The target is FPZ12_023595, a UPF0311 family protein from Actinomycetes, and the sequence used may be a single domain of it. The site under study spans several β-strands and their adjoining loops, and it mixes nonpolar, charged and glycine residues. The binder is a nanobody of 115 residues.

Target sequence: MAAGGRRNPGAVHRPAAGFVAAHRGEGGSMTHPALALELVARLEVTIGEPIDGGDTPAGRRRVIPITGGTVAGPLLRGEVLALGADWSLLRGDGVPSVTAKYLIRTHDGVVLTVTNTGTITVGPGGASGLTTPKIEAPAGEYAWLNDAVLVGTLVPLAGGGGVSLEFHRVQAG

Starting nanobody: QVQLQESGGGLVQPGGSLRLSCAASGSSFSLYDMGWYRQPPGKQREWVATINSYGTTKYADSVKGRFAISRDNAKNTVYLQMNDLKPEDTAVYYCNAFSLYRFSWGQGTQVTVSS

Predicted starting complex, target first:
């Protein structure tokens, strides 16, 4: 596993052409910046036996304990701590909803808090998820995570017992 | 781990009926959401119907009112009752199970609707 640098959160690109080059009191136009994705990390999260919360007004509750895992990537590496769960909800329309909360300990000992929400799409090729992770970090080298806009993907691990995730940082172009 | 085996396919005339069965082996069947998918000749596999672990059903628009999914947790079996069959329902039908981010498929059973 390649080590990521402690001070490598990724560069912020300047917006692409189309942004007003100079501020003037007249007629300039502004456009939305192009967006790009930068890989932050790949995670493998292991899970335990689901706990059936039954049919509730919110839907069918299934709490899935998180038992550990790994974090590997260009901007973040470490381990998933054996604490937390996915408070999974099967919605009334049949869509599984993800609400996971857990901790990452970085390779250099910093504890990060992850809240990851999203939905699972079931299709001919299998199940997959799209998510919006939020990562809370203490002051220091990981503090950029507090302001990052992240998106993620989720697929089951082969053989069951966990999920594979990718977290990407959205950057303005 | 859940293993799935479909049965009940065959040749049927338009307007006829078939009942597909999917036997599941393994533990915790009652916690799985179950579904039926189909793959028409030369096309990608498409969703047909889902029944969640609590028995709530959902259907693709193309089969609503004609197909009924059900489950029997005591027998670890999910069913697809197919009525008023049409030539466009011709496909290999697959059972699937979803739980714990795991998606399992059966081997498929052929349904052919032809005069």
């Amino acid at each position: 596993m390649a080590a990521g640098g402690r001070r490598n959160p990724g560069a912020v690109h300047r917006p692409a052409a189309g942004f007003v080059a100079a501020h003037r009191g007249e007629g300039g136009s502004m456009t939305h910046p192009a967006l790009a994705l930068e890989l932050v990390a790949r995670l493998e999260v292991t899970i335990g036996e689901p706990i059936d919360g039954g049919d509730t007004p919110a839907g069918r509750r299934r709490v899935i304990p998180i038992t550990g895992g790994t974090v590997a990537g260009p901007l973040l590496r470490g381990e998933v701590l054996a604490l937390g769960a996915d408070w999974s909800l099967l919605r009334g329309d049949g869509v599984p909803s993800v609400t996971a909360k857990y901790l990452i300990r970085t390779h250099d000992g910093v504890v990060l808090t992850v809240t990851n929400t999203g939905t699972i799409t079931v299709g001919p090729g299998g199940a997959s998820g799209l998510t919006t992770p939020k990562i809370e970090a203490p002051a220091g080298e990981y503090a950029w995570l507090n302001d990052a806009v992240l998106v993620g993907t989720l697929v089951p691990l082969a053989g069951g017992g966990g999920v594979s995730l990718e977290f990407h940082r959205v950057q303005a172009g | 781990q859940v293993q799935l085996q479909e049965s009940g396919g065959g040749l049927v005339q338009p307007g006829g009926s078939l009942r597909l069965s999917c036997a599941a082996s393994g533990s915790s069947f009652s916690l799985y959401d179950m579904g039926w998918y189909r793959q028409p000749p030369g096309k990608q596999r498409e969703w047909v119907a889902t029944i969640n672990s609590y028995g709530t059903t959902k259907y693709a628009d193309s089969v609503k009112g004609r197909f009924a999914i059900s489950r029997d947790n005591a027998k670890n079996t999910v069913y697809l009752q197919m009525n008023d069959l049409k030539p466009e329902d011709t496909a290999v039908y697959y059972c699937n199970a979803f739980s714990l981010y795991r998606f399992s498929w059966g081997q498929g059973t052929q349904v052919t609707v032809s005069s």

Every structure and binding effect described here is a model's prediction, and none has been measured. Residues are numbered sequentially along each chain, not by an antibody scheme. All mutations are in the nanobody, and each variant is built on and compared with the baseline, the best design up to that point. The first baseline is the starting nanobody, which the model cannot place reliably on the target.

Here K58T in CDR2 is examined together with Y101S in CDR3. Predicted binding to the target is diminished by the pair. The mutations remove a positive charge and an aromatic ring, leaving small hydroxyl side chains. Neither design has a dependable binding orientation, so contacts cannot explain the difference, and the baseline stands.

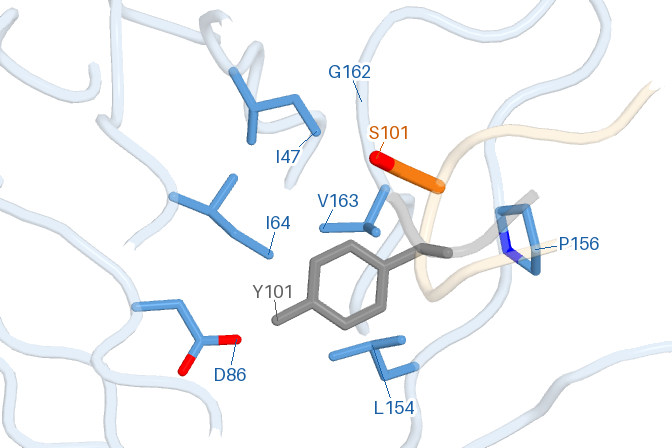
Y101S near target Ile47, Asp86 and Leu154, with the old side chain in gray, the new one in orange and target residues in blue. Each close-up shows one of several predicted models, with close polar atoms joined by dashes; some don't hold up in repeat predictions, and the text doesn't count them.

With N52D in CDR2 and L100F and Y101N in CDR3, the predicted affinity of the binder for the target falls. Again the complex is too uncertain to interpret. Both variants so far give up the nanobody's Tyr101, which suggests that the ring matters, although neither changes it alone. The starting sequence is retained.

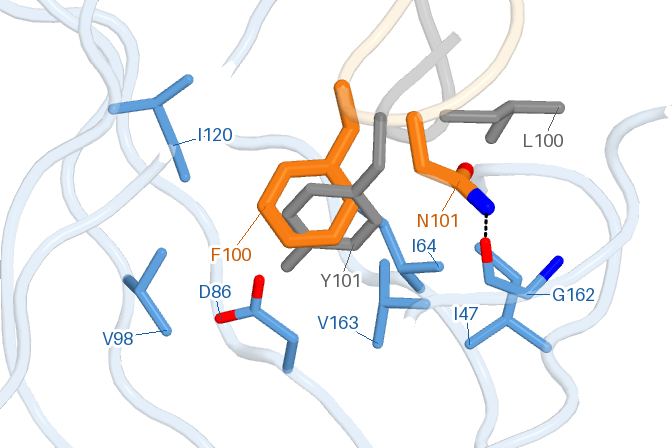
Y101N and L100F near target Ile47, Ile64 and Asp86.

Computational assessment of S99L, in CDR3, places it above the baseline. The nanobody now settles into a defined orientation, with Leu99 against the target's loop residue Pro50 and strand residue Arg62. A proline ring and the aliphatic stem of an arginine both offer nonpolar surface, which leucine can plausibly cover better than the short, polar serine. S99L enters the baseline.

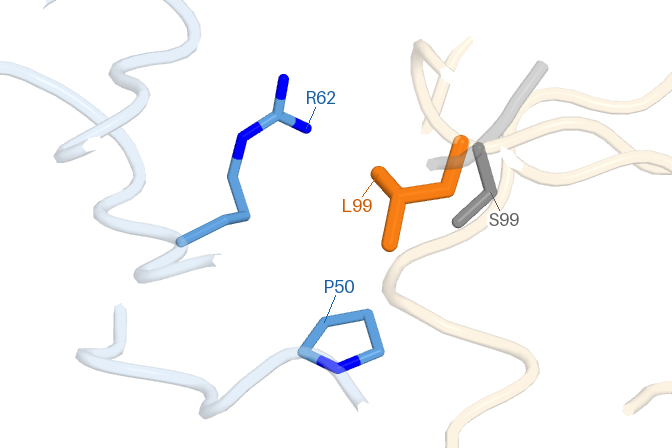
S99L beside target Pro50 and Arg62.

With L31H in place in CDR1, the target is predicted to be engaged less well than by the baseline. The nanobody's Leu31 rests against target Asp52, whereas with histidine the orientation becomes uncertain again. The flat, polar imidazole may be a poor replacement for the branched aliphatic side chain, but the contacts give no firm explanation. Leu31 stays.

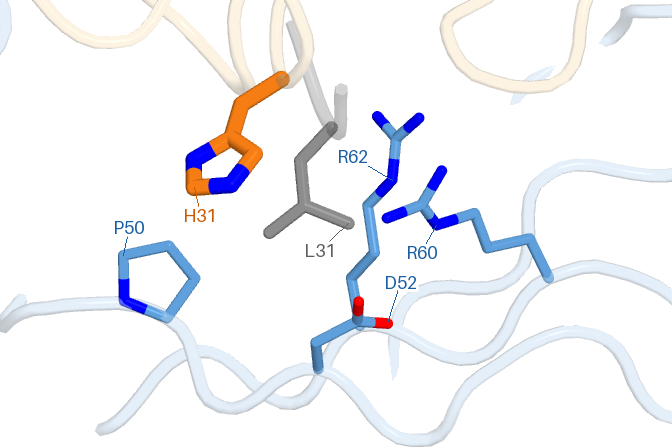
L31H near target Asp52, Arg60 and Arg62.

Per the model, Y101K probably impairs recognition of the target, and by a large margin. In the baseline, the nanobody's Tyr101 lies among target Ile47, Ile64, Leu154 and Val163 and forms a hydrogen bond to Asp86. Tyrosine suits such a pocket because its ring covers the nonpolar walls while its hydroxyl satisfies the carboxylate. Lysine could in principle pair with Asp86, yet no reliable complex remains. The likely lesson is that a complementary charge cannot replace the ring, a reading consistent with the earlier serine and asparagine variants. Tyr101 is kept.

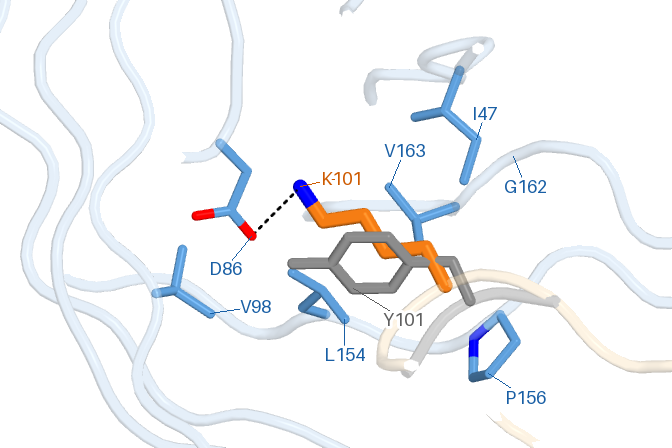
Y101K amid target Ile47, Asp86, Leu154 and Val163.

Per the model, binding after L31I, N52D and L99S moves downward relative to the baseline. Beforehand, the nanobody's Leu31 meets target Asp52, its Asn52 grazes Gly94, and its Leu99 covers Pro50 and Arg62. Afterward the model cannot settle on an orientation. L99S undoes the earlier gain and could account for this, though the other mutations may contribute. None is adopted.

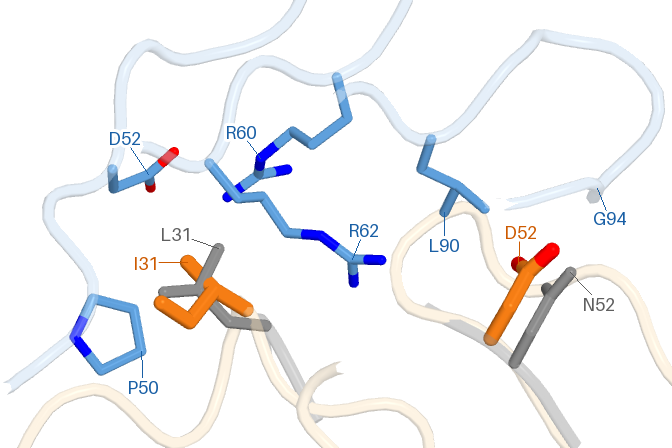
L31I and N52D with target Asp52, Arg60, Leu90 and Gly94.

Here D33I, in CDR1, is examined. Binding to the target is predicted to be enhanced by it. The nanobody's Asp33 only brushes target Val122, while Ile33 sits against both Val122 and Pro96. These nonpolar strand residues offer a carboxylate nothing in return for the water it must shed, so an aliphatic side chain is probably the better match. The whole nanobody also shifts, bringing its Leu31 onto target Arg60 and Leu90 and its framework Trp47 onto Gly123. Part of the benefit may therefore arise away from the mutated position. D33I is carried forward.

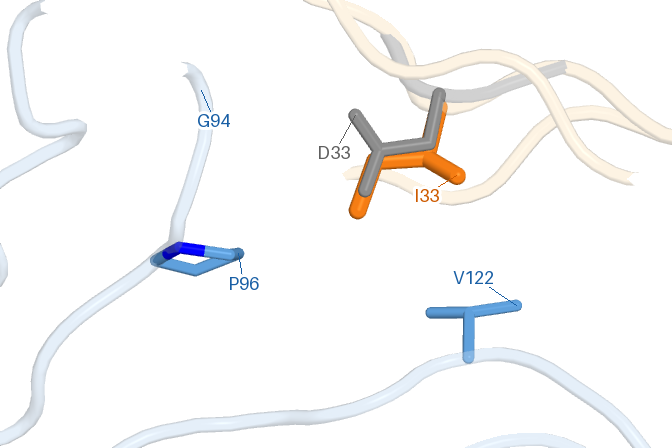
D33I near target Pro96 and Val122, with the earlier binder laid onto the new pose.

With S53T and T56A in CDR2 and L99K in CDR3, the computed affinity for the target rises. The nanobody's Ser53 makes only glancing contact with target Leu90 and Gly94, whereas Thr53, with its extra methyl group, rests firmly on Leu90. At the same time, Leu31 loses its own contact with Leu90. Ala56 gives up a faint touch on target Asp93. Position 99 has little contact with Arg62 since the shift, and this remains so with lysine. The threonine is a plausible source of the gain, but the effects cannot be separated. All three mutations join the baseline.

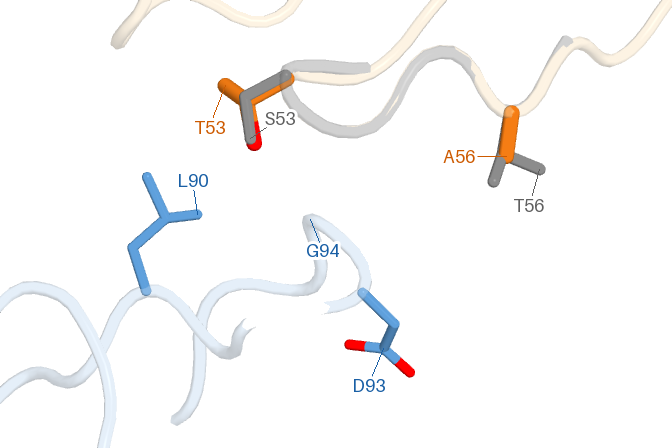
S53T and T56A near target Leu90, Asp93 and Gly94.

Assessment of K58W, R102N and F103S places the variant far below the baseline in predicted binding. The nanobody's Lys58 is marginal, just reaching target Thr121, but the two CDR3 residues are well engaged. Arg102 forms hydrogen bonds to the backbone of target Gly159 and Gly160, and Phe103 lies across Val122, Gly126 and Ala127. The variant has no trustworthy orientation. Shortening both CDR3 side chains at once may be responsible, as may the bulky tryptophan. The baseline is unchanged.

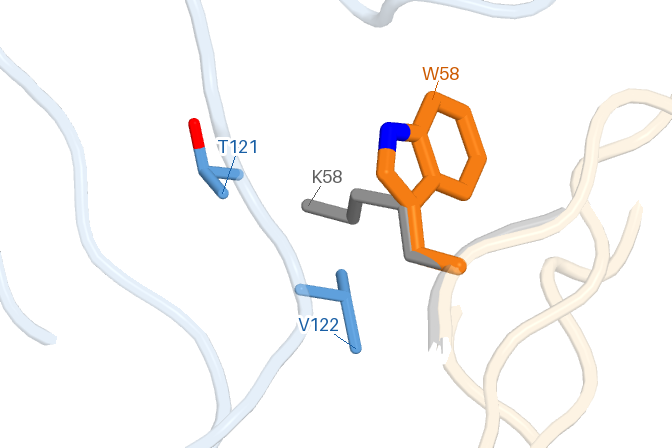
K58W near target Thr121 and Val122, with the variant laid onto the earlier design's pose.

With L31N, F98P and R102K in place, the modelled nanobody engages the target far worse than the baseline does, and its placement again becomes unreliable. At stake are the contact of Leu31 with target Arg60, the backbone hydrogen bonds of Arg102, and the seat of Phe98 on target Ile120, Val122, Ala127 and Pro156. Proline cannot cover that broad nonpolar patch, and it also restricts the backbone at the base of CDR3. F98P is thus a reasonable suspect, though it is not tested alone. The variant is set aside.

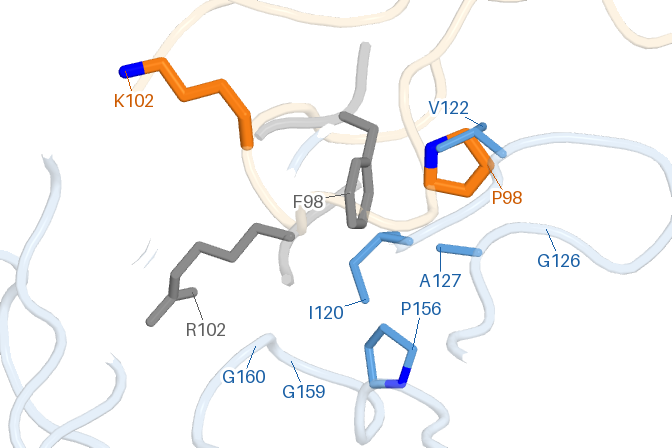
F98P and R102K with target Ile120, Val122, Pro156 and Gly160, the variant laid onto the earlier design's pose.

Per the model, R102K on its own probably leaves recognition of the target intact. Lys102 still lies along target Gly160 but lacks the arginine's hydrogen bonds to the Gly159 and Gly160 backbone. Those bonds appear dispensable, perhaps because water can satisfy an exposed loop about as well. The result also points to L31N, F98P or the combination as the cause of the preceding loss. With no gain, Arg102 remains.

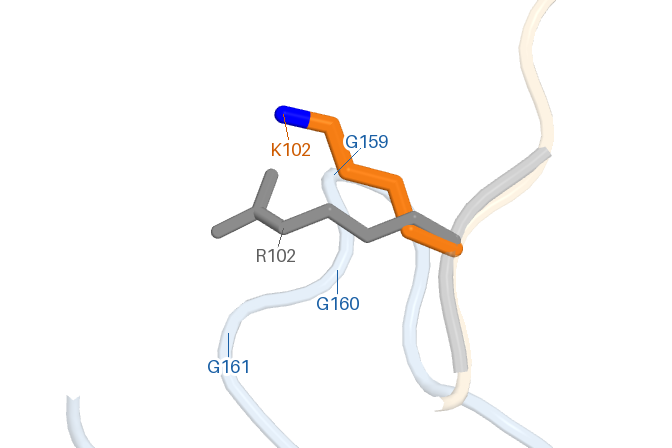
R102K beside target Gly159 and Gly160.

Per the model, binding after Y54A, in CDR2, moves upward relative to the baseline. Both the tyrosine and the alanine contact the target's loop residue Asp93, so the contacts do not explain the improvement. One possibility is that the large ring crowds this turn without adding anything useful. Unlike the pocket-bound Tyr101, this tyrosine is evidently expendable, and Ala54 is adopted.

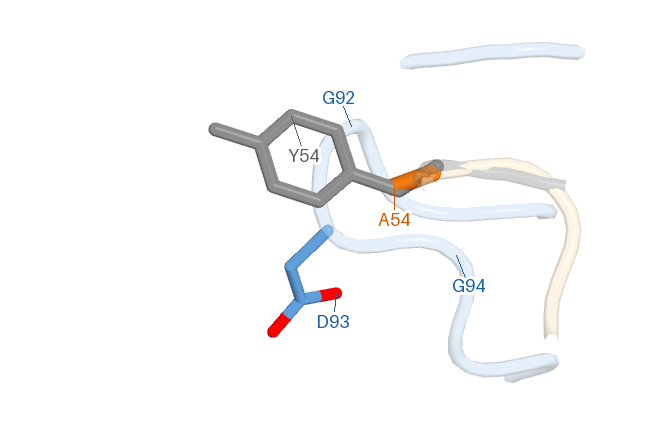
Y54A beside target Gly92, Asp93 and Gly94.

Here L31Y and L100F are examined together. Predicted binding is diminished by them. Tyr31 keeps the leucine's contact with target Arg60, reaches Leu90, and adds hydrogen bonds to Asp55 and Arg60. Phe100 meets the same target residues as Leu100, namely Pro50, Arg62 and Ile64. However, the nanobody's Lys99 now lies close to the like-charged Arg62. Repulsion, or the strain of fitting two larger rings, may offset the new interactions, but the contacts do not settle the cause. Additional contacts need not make a better design, and both leucines stay.

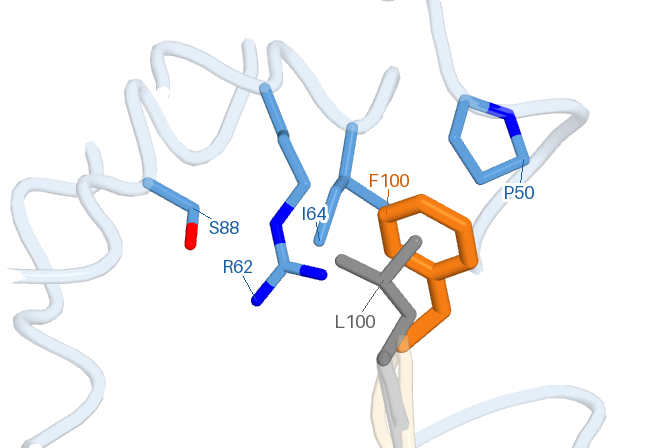
L100F beside target Pro50, Arg62 and Ile64.

With N52R, the predicted affinity for the target falls. The nanobody's Asn52 forms hydrogen bonds to the backbone of target Asp93 and Gly94. Arg52 lies against Gly94 and Val95 but makes neither bond, and it gains no salt bridge to Asp93. The short amide seems to have the right reach for this turn, which the longer arginine probably overshoots. Asn52 is retained.

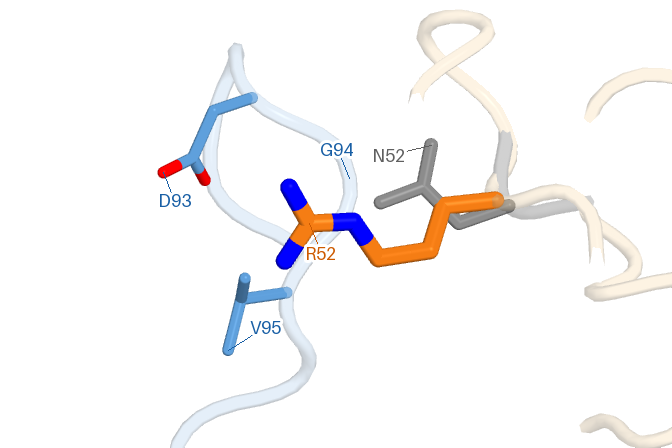
N52R beside target Asp93, Gly94 and Val95.

Computational assessment of L100D with F103V places the pair above the baseline. Asp100 preserves the leucine's contacts with target Pro50 and Ile64 and turns simple packing against Arg62 into a salt bridge. Val103 leaves the phenylalanine's place on Val122, Gly126 and Ala127 and touches Pro156 instead. Elsewhere in the nanobody, framework Tyr37 reaches target Gly126, and Tyr101 exchanges contact with Pro156 for Ile47. Lys99 again approaches Arg62, but the neighboring aspartate may now temper the repulsion. The salt bridge is an attractive explanation for the gain, although removal of the bulky ring may also help. Both mutations enter the baseline.

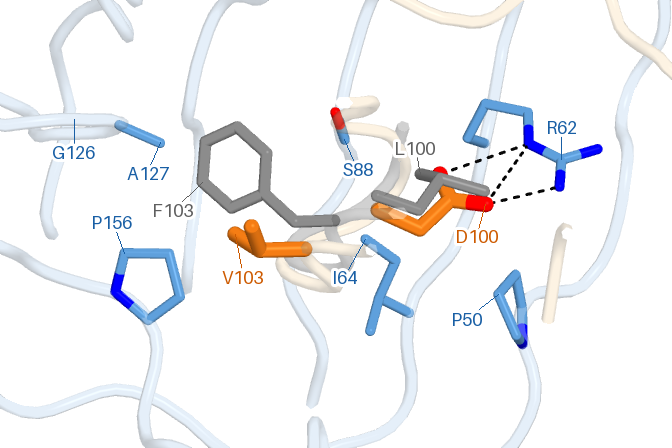
L100D and F103V with target Pro50, Arg62, Ile64 and Pro156.

With K99L in place, the target is predicted to be engaged about as well as by the baseline. Leucine removes the positive charge near target Arg62, yet it only skims Arg62 and Leu90. The repulsion therefore seems to cost little. Position 99, where leucine first helped to define the complex, appears peripheral in the present orientation. Lys99 stays.

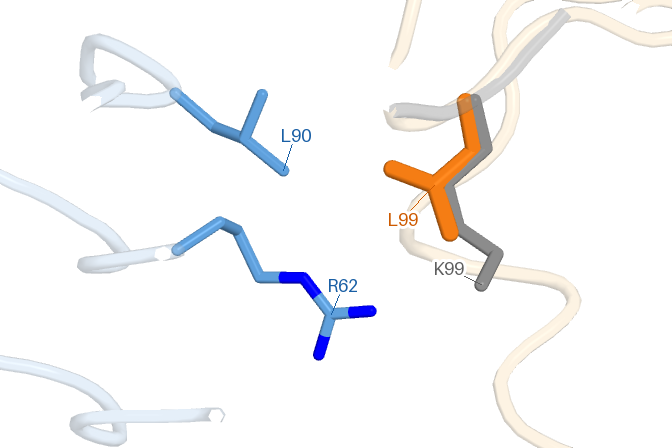
K99L near target Arg62 and Leu90.

Per the model, V103N probably leaves recognition of the target intact. The valine's contact with target Pro156 weakens to a light touch with asparagine, at no evident cost. That contact is thus unlikely to explain the gain from L100D and F103V, which more plausibly comes from the aspartate, the loss of the phenylalanine, or both. Val103 is kept.

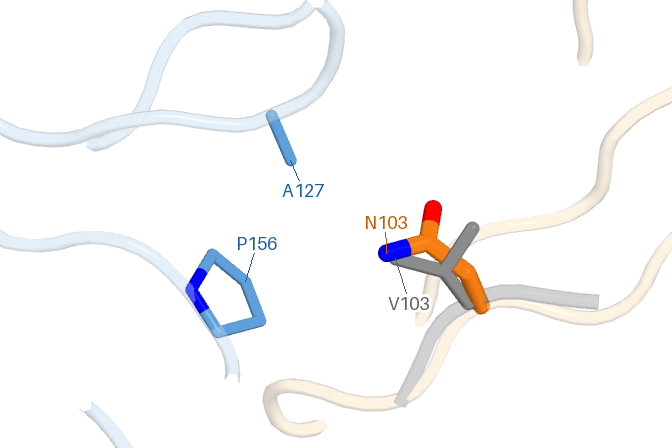
V103N near target Ala127 and Pro156.

The best design overall carries D33I, S53T, Y54A, T56A, S99K, L100D and F103V. It is predicted to bind far better than the starting nanobody, and its interface is modelled with confidence.

Final nanobody: QVQLQESGGGLVQPGGSLRLSCAASGSSFSLYIMGWYRQPPGKQREWVATINTAGATKYADSVKGRFAISRDNAKNTVYLQMNDLKPEDTAVYYCNAFKDYRVSWGQGTQVTVSS

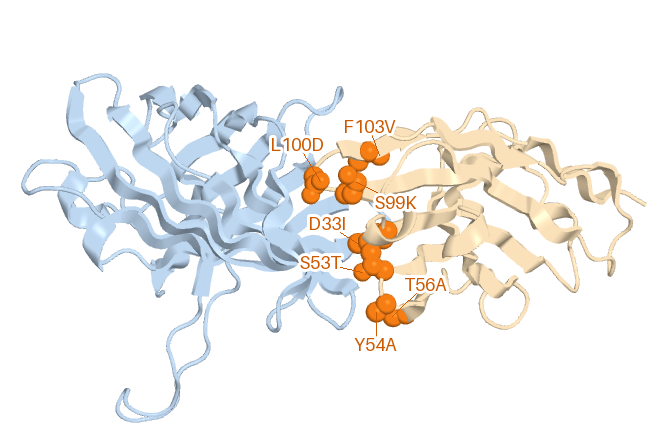
The final complex, with the target in pale blue, the nanobody in pale orange and the side chains that differ from the start as orange spheres.

For this target, the predictions favor an interface built around nonpolar patches on the strands. The nanobody's Tyr101 is the clearest anchor, filling the pocket of target Ile47, Ile64, Ile120, Leu154 and Val163 while bonding to Asp86. Phe98 covers target Ile120, Val122 and Ala127, and an aliphatic residue at position 33 suits Pro96 and Val122. Around this core, the model favors short, well-placed polar groups: Asn52 against the backbone of target Asp93 and, probably, Asp100 opposite Arg62. Leucine is the preferred residue among those tried at position 31, beside target Arg60, and a small side chain serves at position 54. Tyr37 and Thr50 of the nanobody add hydrogen bonds to the backbone of target Gly123 and Val122, respectively, and Trp47 rests on the adjoining loop, though none of these is varied.

In the final orientation, the predictions tolerate lysine or leucine at position 99 and valine or asparagine at 103, and earlier they accept lysine for arginine at 102. They disfavor replacing Tyr101 with a charged or small polar residue, leaving aspartate at 33, and putting histidine at 31 or arginine at 52. Proline at 98 and larger rings at 31 and 100 also look unpromising, although that evidence comes only from combined mutations.